The surface that this nanobody covers on an acyl carrier protein from Streptomyces runs from a short helix to a neighbouring stretch of extended backbone, with charged and hydrophobic side chains lying close together. Every structure and verdict on binding here comes from computation, and nothing has been measured.

The target sequence is: MSGKDLTVGDVVEVIVELLATERDISAEAMMAELSTGGDMLPIDSLLLQEILVRVEERFDVQLPDTIETARSMASVRTFAEAIVDACRKEQQ

The starting nanobody is: QVQLQESGGGSVQAGGSLRLSCVASGSTFEILVMDWYRQAPGKQRELVAGIVKGGRTIYGDFVKGRFTISRDNAKNTVYLQMDSLKPEDTAVYYCAAIERDSSGSRRTYWGHGTQVTVSS

Predicted structure:
């Protein structure tokens, strides 16, 4: 999959996988918790870094060396949108 | 066990600059990530900046290019250069570090914090 084809859904899948593994639950259960809990997501810098690396490896894309994260980027979708946007800008 | 010591905090007028430092000691393994967080009274602790051993950085979007994180791996030291400071930046700034222990588990350590106060 090329970086031009990276989708928000692709990144959400990676994020949910990593969170599910951290909490030792299924991806389905993790998604349900995120939907019920209003999409709040406590992401520290290490988890963010793991997400970035996993996205680069799984989708064969390159992300920039500097990432900005919004204070209000608590939702999985909003965070995934930022990663997709960063990937598109890096390819330009 | 990792101990973190912050320094460089203080009082400054709006528009001024400060440079924070944090030294990690007692590490028996590589420190994977070093971060700065801040917490103002009545607010949640928020990530200001982080840097991984390989050099990739992240910033809270409120930083808007005003702060720069850097790391000296040989000294296990992280810095935060804070420019164009605003009263809204007033908070206690905490250093955090993550290392991997002998079992491969990640362990997070926190400093005691250093006060930054920005006057209008």
């Amino acid at each position: 999959m090329s970086g031009k084809d990276l989708t928000v859904g692709d990144v959400v899948e990676v994020i949910v996988e990593l969170l599910a593994t951290e909490r030792d639950i299924s991806a389905e259960a993790m998604m349900a918790e995120l939907s019920t809990g209003g999409d709040m997501l406590p992401i520290d810098s290490l988890l963010l870094q793991e997400i970035l690396v996993r996205v680069e490896e799984r989708f064969d894309v390159q992300l920039p060396d500097t990432i900005e994260t919004a204070r209000s980027m608590a939702s999985v979708r909003t965070f995934a949108e930022a990663i997709v946007d960063a990937c598109r800008k890096e390819q330009q | 066990q990792v101990q973190l010591q912050e320094s460089g905090g203080g009082s400054v007028q709006a528009g001024g600059s400060l440079r924070l430092s944090c030294v990690a000691s007692g590490s028996t393994f590589e420190i994977l990530v070093m971060d700065w967080y801040r917490q103002a009274p009545g607010k949640q602790r928020e990530l200001v900046a982080g840097i991984v051993k390989g050099g990739r950085t992240i910033y809270g979007d409120f930083v808007k290019g005003r702060f720069t994180i850097s790391r000296d791996n040989a000294k296990n030291t992280v810095y935060l250069q804070m420019d164009s400071l605003k009263p809204e930046d007033t908070a206690v700034y905490y250093c955090a570090a993550i290392e991997r222990d002998s079992s491969g588990s990640r362990r997070t350590y926190w400093g005691h914090g250093t006060q930054v106060t920005v006057s209008s």

Residues are numbered sequentially along each chain, not by an antibody scheme. At the outset, the nanobody's CDR2 pairs its backbone with the target's strand around Asp65 to Thr69, while CDR1 and CDR3 meet the target's helix at Ser45 and Leu46. Each step mutates the nanobody and is compared with the incumbent, the best design so far.

The first step makes two mutations in CDR2, R56I and T57K. Arg56 lies against the target's Gln49, Leu52 and Asp65, forms a salt bridge with its Glu56 and hydrogen-bonds to the backbone of its Pro64. Thr57 pairs backbones with the target's Asp65 and Ile67 and hydrogen-bonds to Thr66. The variant is far inferior by the score, and no reliable pose emerges. Isoleucine cannot reproduce arginine's polar contacts, which is a plausible cause, although Lys57 may share the blame.

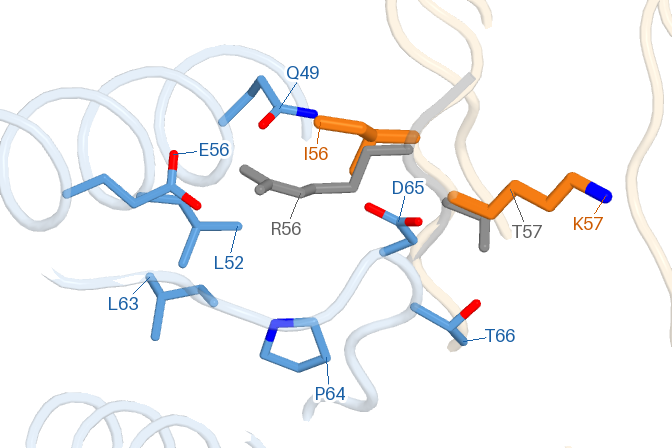
R56I and T57K on the earlier pose near the target's Glu56, Pro64 and Thr66, with old side chains gray, new ones orange and target residues blue. In every panel, a dashed line is a polar contact in that particular model; the discussion ignores those that don't recur across predictions.

The next step combines R56E, T57S and I58L, changing the same two residues along with Ile58, which rests on the target's Leu48. By the score this design is also far inferior, and its placement is uncertain. A glutamate would face the target's Glu56 and Asp65, so repulsion is a reasonable suspect, but the mutations cannot be separated.

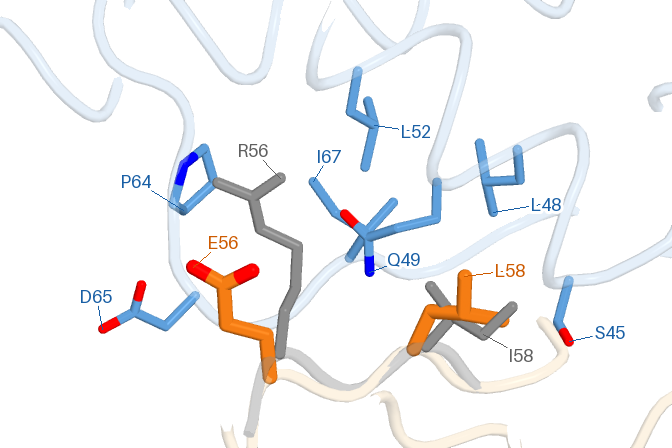
R56E and I58L laid onto the earlier pose near the target's Leu48, Gln49 and Asp65.

L32A, T57I and I58L follow. Leu32, in CDR1, has no steady contact with the target, while Thr57 and Ile58 still sit on the target's strand and Leu48, respectively. The result is superior by the score and becomes the incumbent. Ala32 grazes the target's Leu46, and Ile57 keeps the backbone pairing while resting against Thr66. Leu58 reaches the target's Ser45, Gln49 and Ile67 as well as Leu48. Leucine branches farther from the backbone than isoleucine and may fit better between helix and strand, though no single mutation can claim the gain.

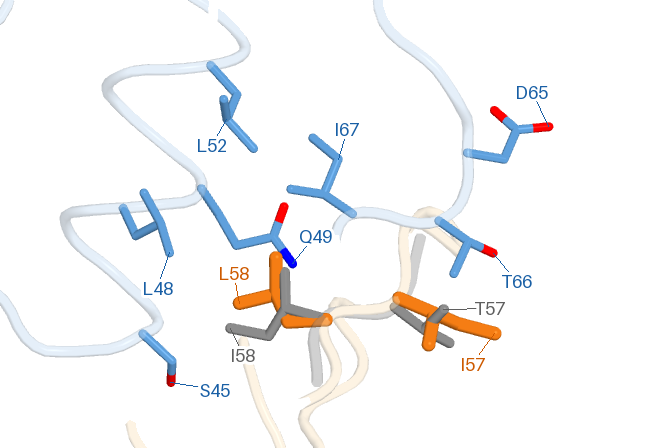
I58L and T57I beside the target's Ser45, Leu48, Gln49, Thr66 and Ile67.

V33A and I57L then alter Val33, which touches the target's Leu46, and the newly placed Ile57 on the strand. The score is essentially unchanged, so the incumbent stays. Both new residues keep their predecessors' contacts, and small gains and losses appear elsewhere: the nanobody's Val52 meets the target's Ser45, for example, while its Leu58 leaves Gln49. Position 57 pairs through its backbone, which probably explains why it accepts either side chain.

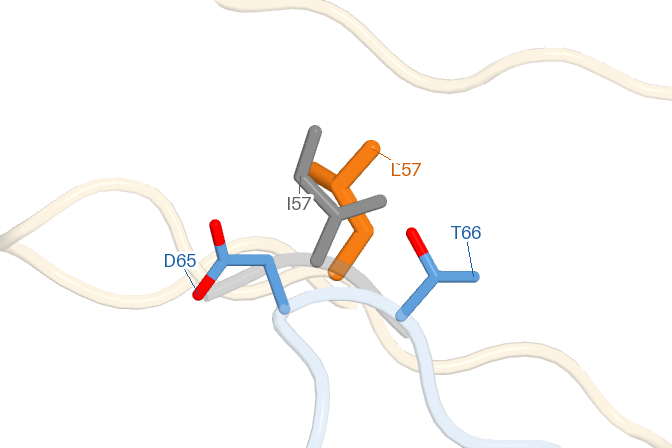
I57L next to the target's Asp65 and Thr66.

In CDR3, R100L replaces an arginine that forms salt bridges with the target's Glu22 and Glu50. This mutation alone leaves the design far inferior by the score, without a dependable pose. Leucine offers nothing to those carboxylates, so the charge pairing appears to be important.

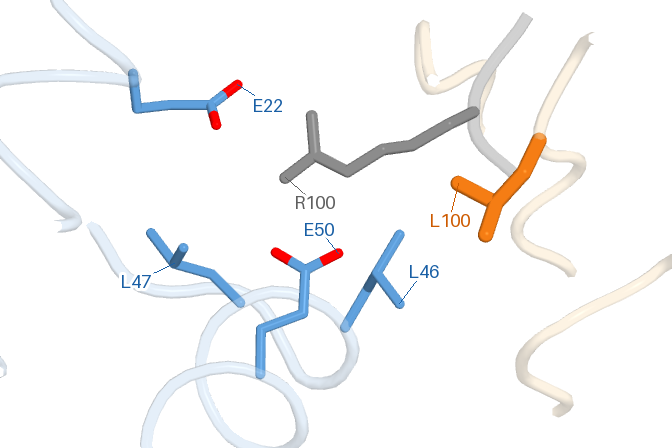
R100L laid onto the earlier pose near the target's Glu22 and Glu50.

V33I and R100F enlarge the residue on the target's Leu46 and put an aromatic ring in place of the same bridging arginine. The score marks the pair as far inferior, and the complex cannot be modelled with confidence. Losing the charge at position 100 could suffice, as the previous step suggests, so little is learned about Ile33.

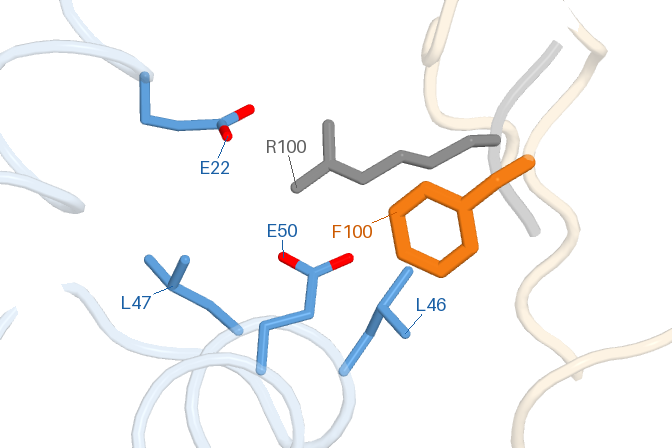
R100F on the earlier pose, with the target's Glu22, Leu46, Leu47 and Glu50.

The following step joins D35N, R56D and R100T. Asp35, in CDR1, hydrogen-bonds to the target's Ser45, and the two arginines pair with the target's Glu56 and with its Glu22 and Glu50. The design is far inferior by the score and has no settled pose. Removing both arginines and adding an aspartate likely suits this acidic surface poorly, and the effect of Asn35 is hidden.

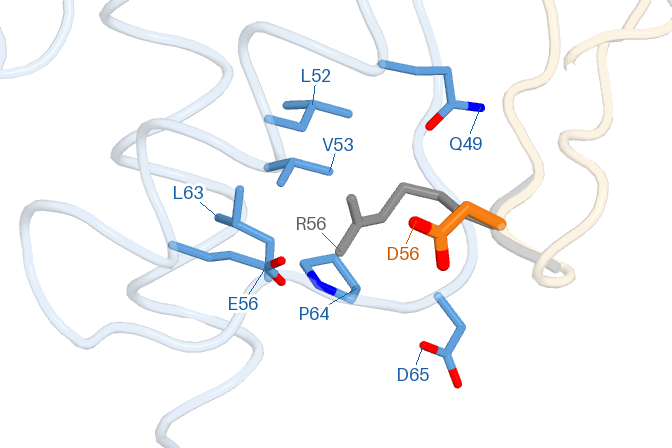
R56D laid onto the earlier pose near the target's Leu52, Glu56 and Asp65.

R106V changes another CDR3 arginine, which lies against the target's Leu46 and forms salt bridges with its Glu22 and Asp44. The variant proves far inferior by the score, with no trustworthy placement. Valine is hydrophobic enough for Leu46, but it is short and uncharged, and presumably leaves both acids without this partner.

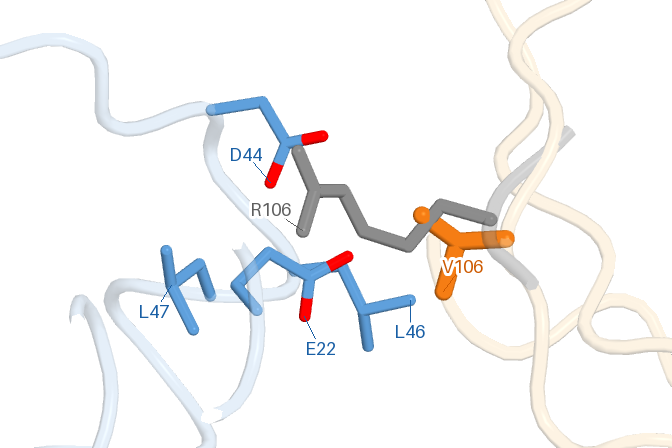
R106V on the earlier pose beside the target's Glu22, Asp44 and Leu46.

E30S and I98K come next. Glu30, in CDR1, makes no lasting contact, whereas Ile98, in CDR3, sits against the target's Asp44 and Leu46. By the score this design is superior, and it takes over as the incumbent. Ser30 also stays clear of the target. Lys98 preserves the packing and adds a salt bridge with the target's Asp44 and a hydrogen bond to Ser45. These contacts make lysine the likelier contributor, although removing a negative charge at position 30 may help against an acidic target.

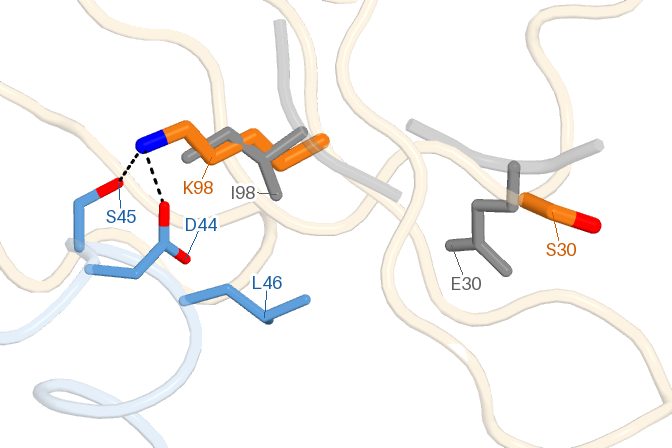
I98K and E30S, shown with the target's Asp44, Ser45 and Leu46.

L58T acts on the leucine lodged among the target's Ser45, Leu48, Gln49 and Ile67. The outcome is far inferior by the score, and the prediction finds no convincing pose. Threonine is smaller and more polar than either leucine or the original isoleucine, and probably leaves this largely hydrophobic recess underfilled.

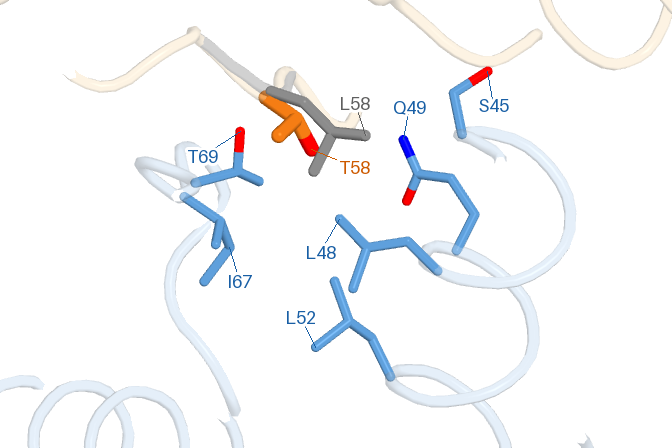
L58T laid onto the earlier pose among the target's Leu48, Gln49 and Ile67.

K98F exchanges the lysine that bonds to the target's Asp44 and Ser45 and leans on Leu46. This variant is inferior by the score. Phe98 still lies against Asp44 and Leu46, but the salt bridge and hydrogen bond are gone. Since nothing else is mutated, the comparison supports the view that lysine's charged tip adds something that packing alone does not.

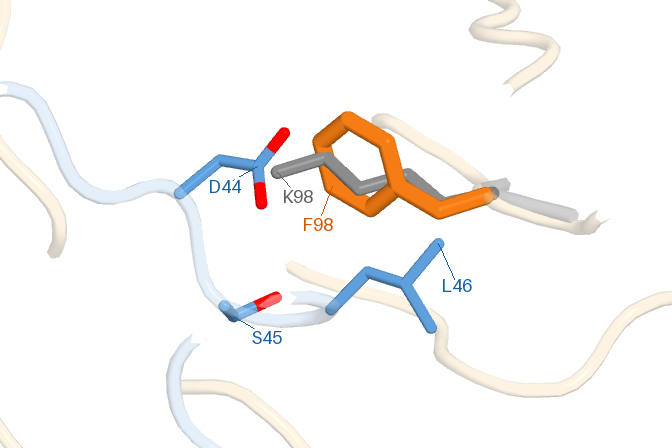
K98F beside the target's Asp44, Ser45 and Leu46.

Back in CDR2, V52R and Y59F are made together. The nanobody's Val52 touches the target's Gln49, and its Tyr59 rests on Thr66 while pairing backbones with Ile67 and Thr69. The score places the variant far below the incumbent, and no pose is well supported. Arginine may be too large for the space beside Gln49, but the lost tyrosine hydroxyl could also matter.

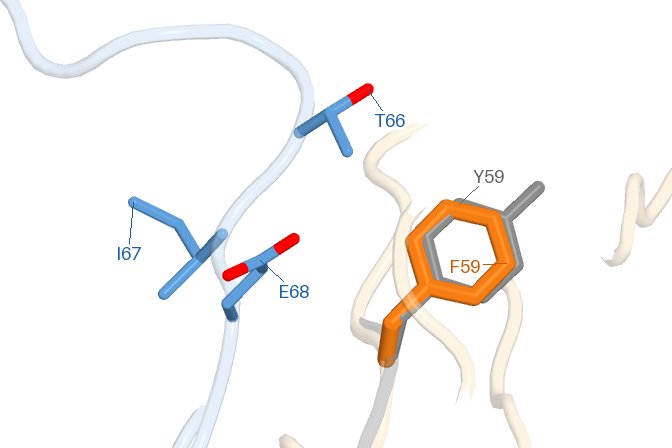
Y59F on the earlier pose alongside the target's Thr66, Ile67 and Glu68.

R56W, Y59H and K98N change the arginine paired with the target's Glu56, the tyrosine on its strand and the lysine paired with its Asp44. The combination is inferior by the score, and the nanobody shifts on the target. Trp56 finds a hydrophobic patch that includes the target's Leu48, Leu52, Ile67 and Ile83, and retains the hydrogen bond to Pro64. However, His59 only brushes the target from Thr69 to Ser72, and Asn98 keeps just the contact with Leu46. The nanobody's Ile57 loses its backbone pairing, and its framework Glu46 loses a salt bridge with the target's Arg71. The new packing seems not to repay these losses.

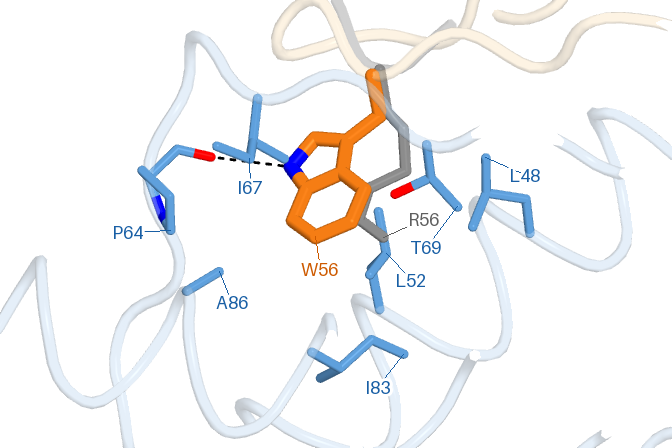
R56W among the target's Leu48, Leu52, Pro64, Ile67 and Ile83, with the old binder laid onto the new pose.

I57V and R106K shorten the strand residue lying on the target's Thr66 and swap the arginine that bridges its Glu22 and Asp44. The variant is about level by the score, and the incumbent is retained. Val57 maintains the backbone pairing, and Lys106 keeps both salt bridges and the contact with the target's Leu46. Set beside R106V, this suggests that position 106 needs a long, positive side chain, not arginine specifically.

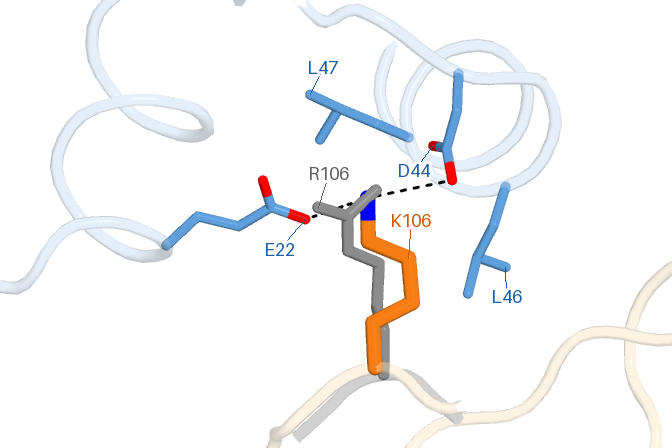
R106K with the target's Glu22, Asp44 and Leu46.

D35S and Y59L replace the aspartate bonded to the target's Ser45 and the tyrosine lying on its Thr66. By the score the design is far inferior, and its pose is unresolved. Serine may be too short to reach Ser45, and leucine lacks tyrosine's flat ring. Either change could be responsible.

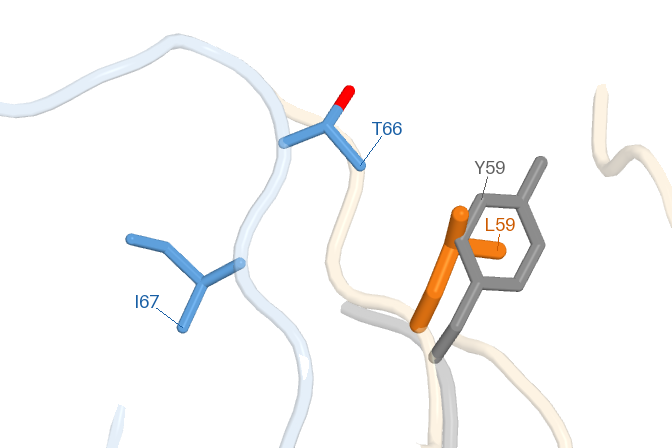
Y59L laid onto the earlier pose near the target's Thr66 and Ile67.

A32L, D35E and K98Q all lie by the start of the target's helix, where the nanobody's Ala32 skims Leu46, Asp35 bonds to Ser45 and Lys98 pairs with Asp44. This set too is far inferior by the score, with no credible pose. Glutamine gives up the positive charge, while the longer glutamate and leucine may crowd the site, and their shares cannot be told apart.

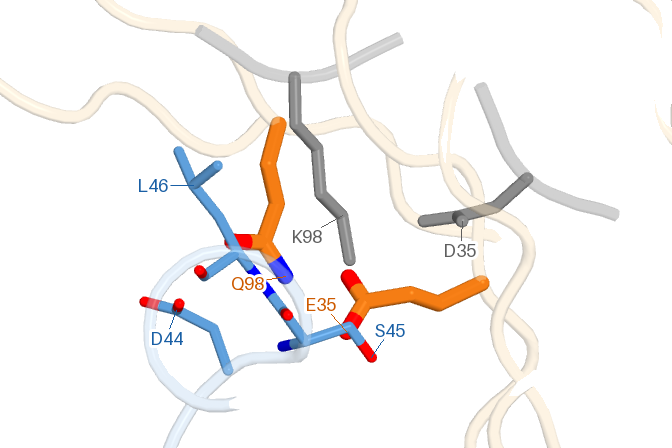
K98Q and D35E near the target's Asp44, Ser45 and Leu46.

V52Q and Y59F revisit the valine on the target's Gln49 and the tyrosine on its strand. The score finds the pair inferior. Gln52 hardly reaches Gln49, and Phe59 moves from the strand to the target's Ile43. The nanobody's Asp61 loses its backbone pairing with the target's Thr69, and the salt bridge to Arg71 disappears. With Phe59 present in both cases, glutamine is less damaging than arginine at position 52, perhaps because it is smaller and uncharged. Which mutation loosens the strand remains unclear.

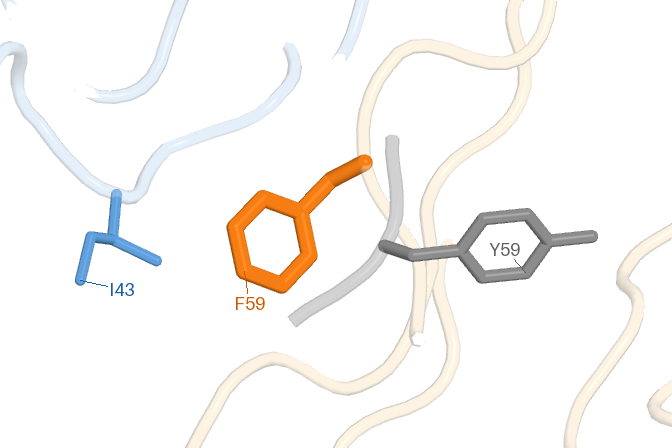
Y59F beside the target's Ile43, with the old binder laid onto the new pose.

V52A alone trims the valine that touches the target's Gln49. The variant is superior by the score and becomes the incumbent. Ala52 still contacts Gln49, and the nanobody's Val33 now reaches it too. A smaller side chain probably lets the helix settle closer, which agrees with the poorer results of designs carrying arginine or glutamine here.

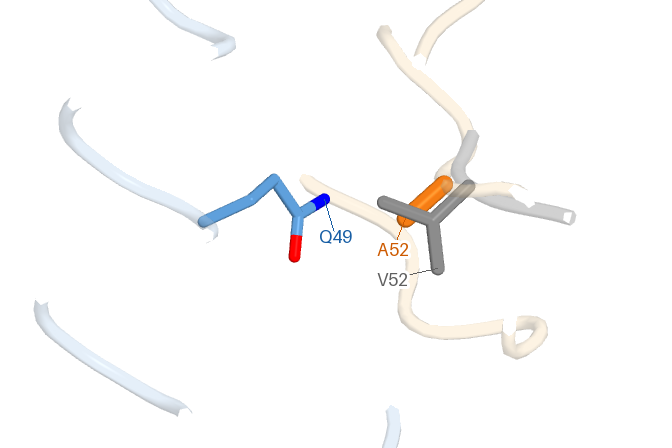
V52A next to the target's Gln49.

D35H puts a ring in place of the aspartate that hydrogen-bonds to the target's Ser45. The design is far inferior by the score and cannot be positioned reliably. This mutation isolates position 35, and the earlier designs with asparagine, serine or glutamate also fared badly. A short carboxylate may be particularly well matched to the serine at the start of the helix.

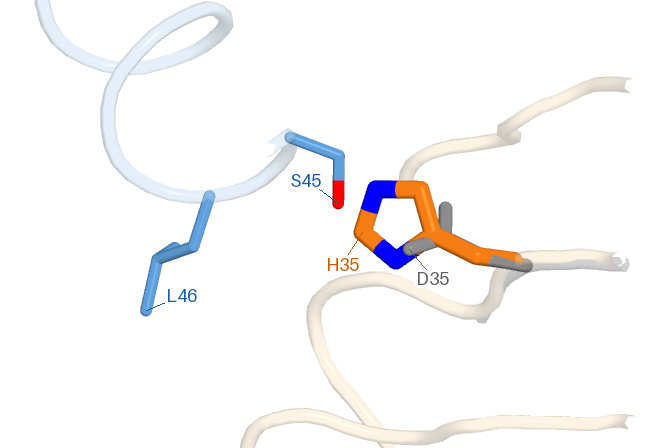
D35H laid onto the earlier pose near the target's Ser45 and Leu46.

The best design overall carries E30S, L32A, V52A, T57I, I58L and I98K. It is far superior to the starting nanobody by the score, and its interface is predicted with confidence.

Its sequence is: QVQLQESGGGSVQAGGSLRLSCVASGSTFSIAVMDWYRQAPGKQRELVAGIAKGGRILYGDFVKGRFTISRDNAKNTVYLQMDSLKPEDTAVYYCAAKERDSSGSRRTYWGHGTQVTVSS

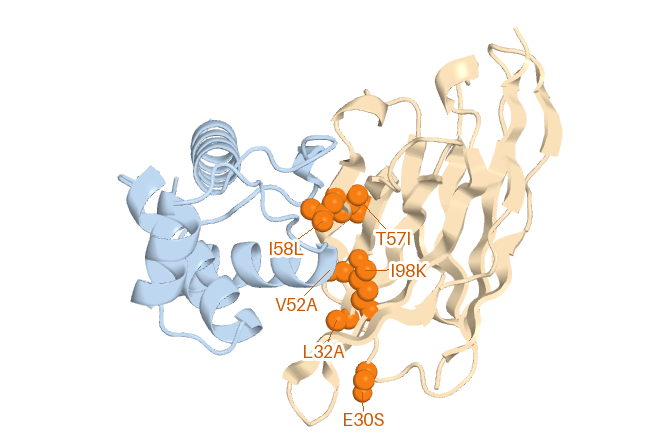
The whole final complex, with the target pale blue, the binder pale orange and the side chains that differ from the start as orange spheres.

Against this target, the predictions favor long, positively charged side chains in CDR3: Lys98 for the target's Asp44 and Ser45, Arg100 for its Glu22 and Glu50, and arginine or lysine at 106 for its Glu22 and Asp44. They favor keeping the nanobody's Asp35 on the target's Ser45 and its Arg56 by the target's Glu56, although Arg56 is never changed alone.

In CDR2, the predictions favor a small residue at 52 against the target's Gln49, leucine at 58 between helix and strand, and intact backbone pairing through positions 57, 59 and 61. Isoleucine, leucine and valine all appear acceptable at 57, while tyrosine remains the safest choice at 59. The changes to avoid, by these predictions, are stripping positive charge from the acidic patches, adding bulk at 52, placing a small polar residue at 58, replacing Asp35, and trading the strand pairing for hydrophobic contact elsewhere.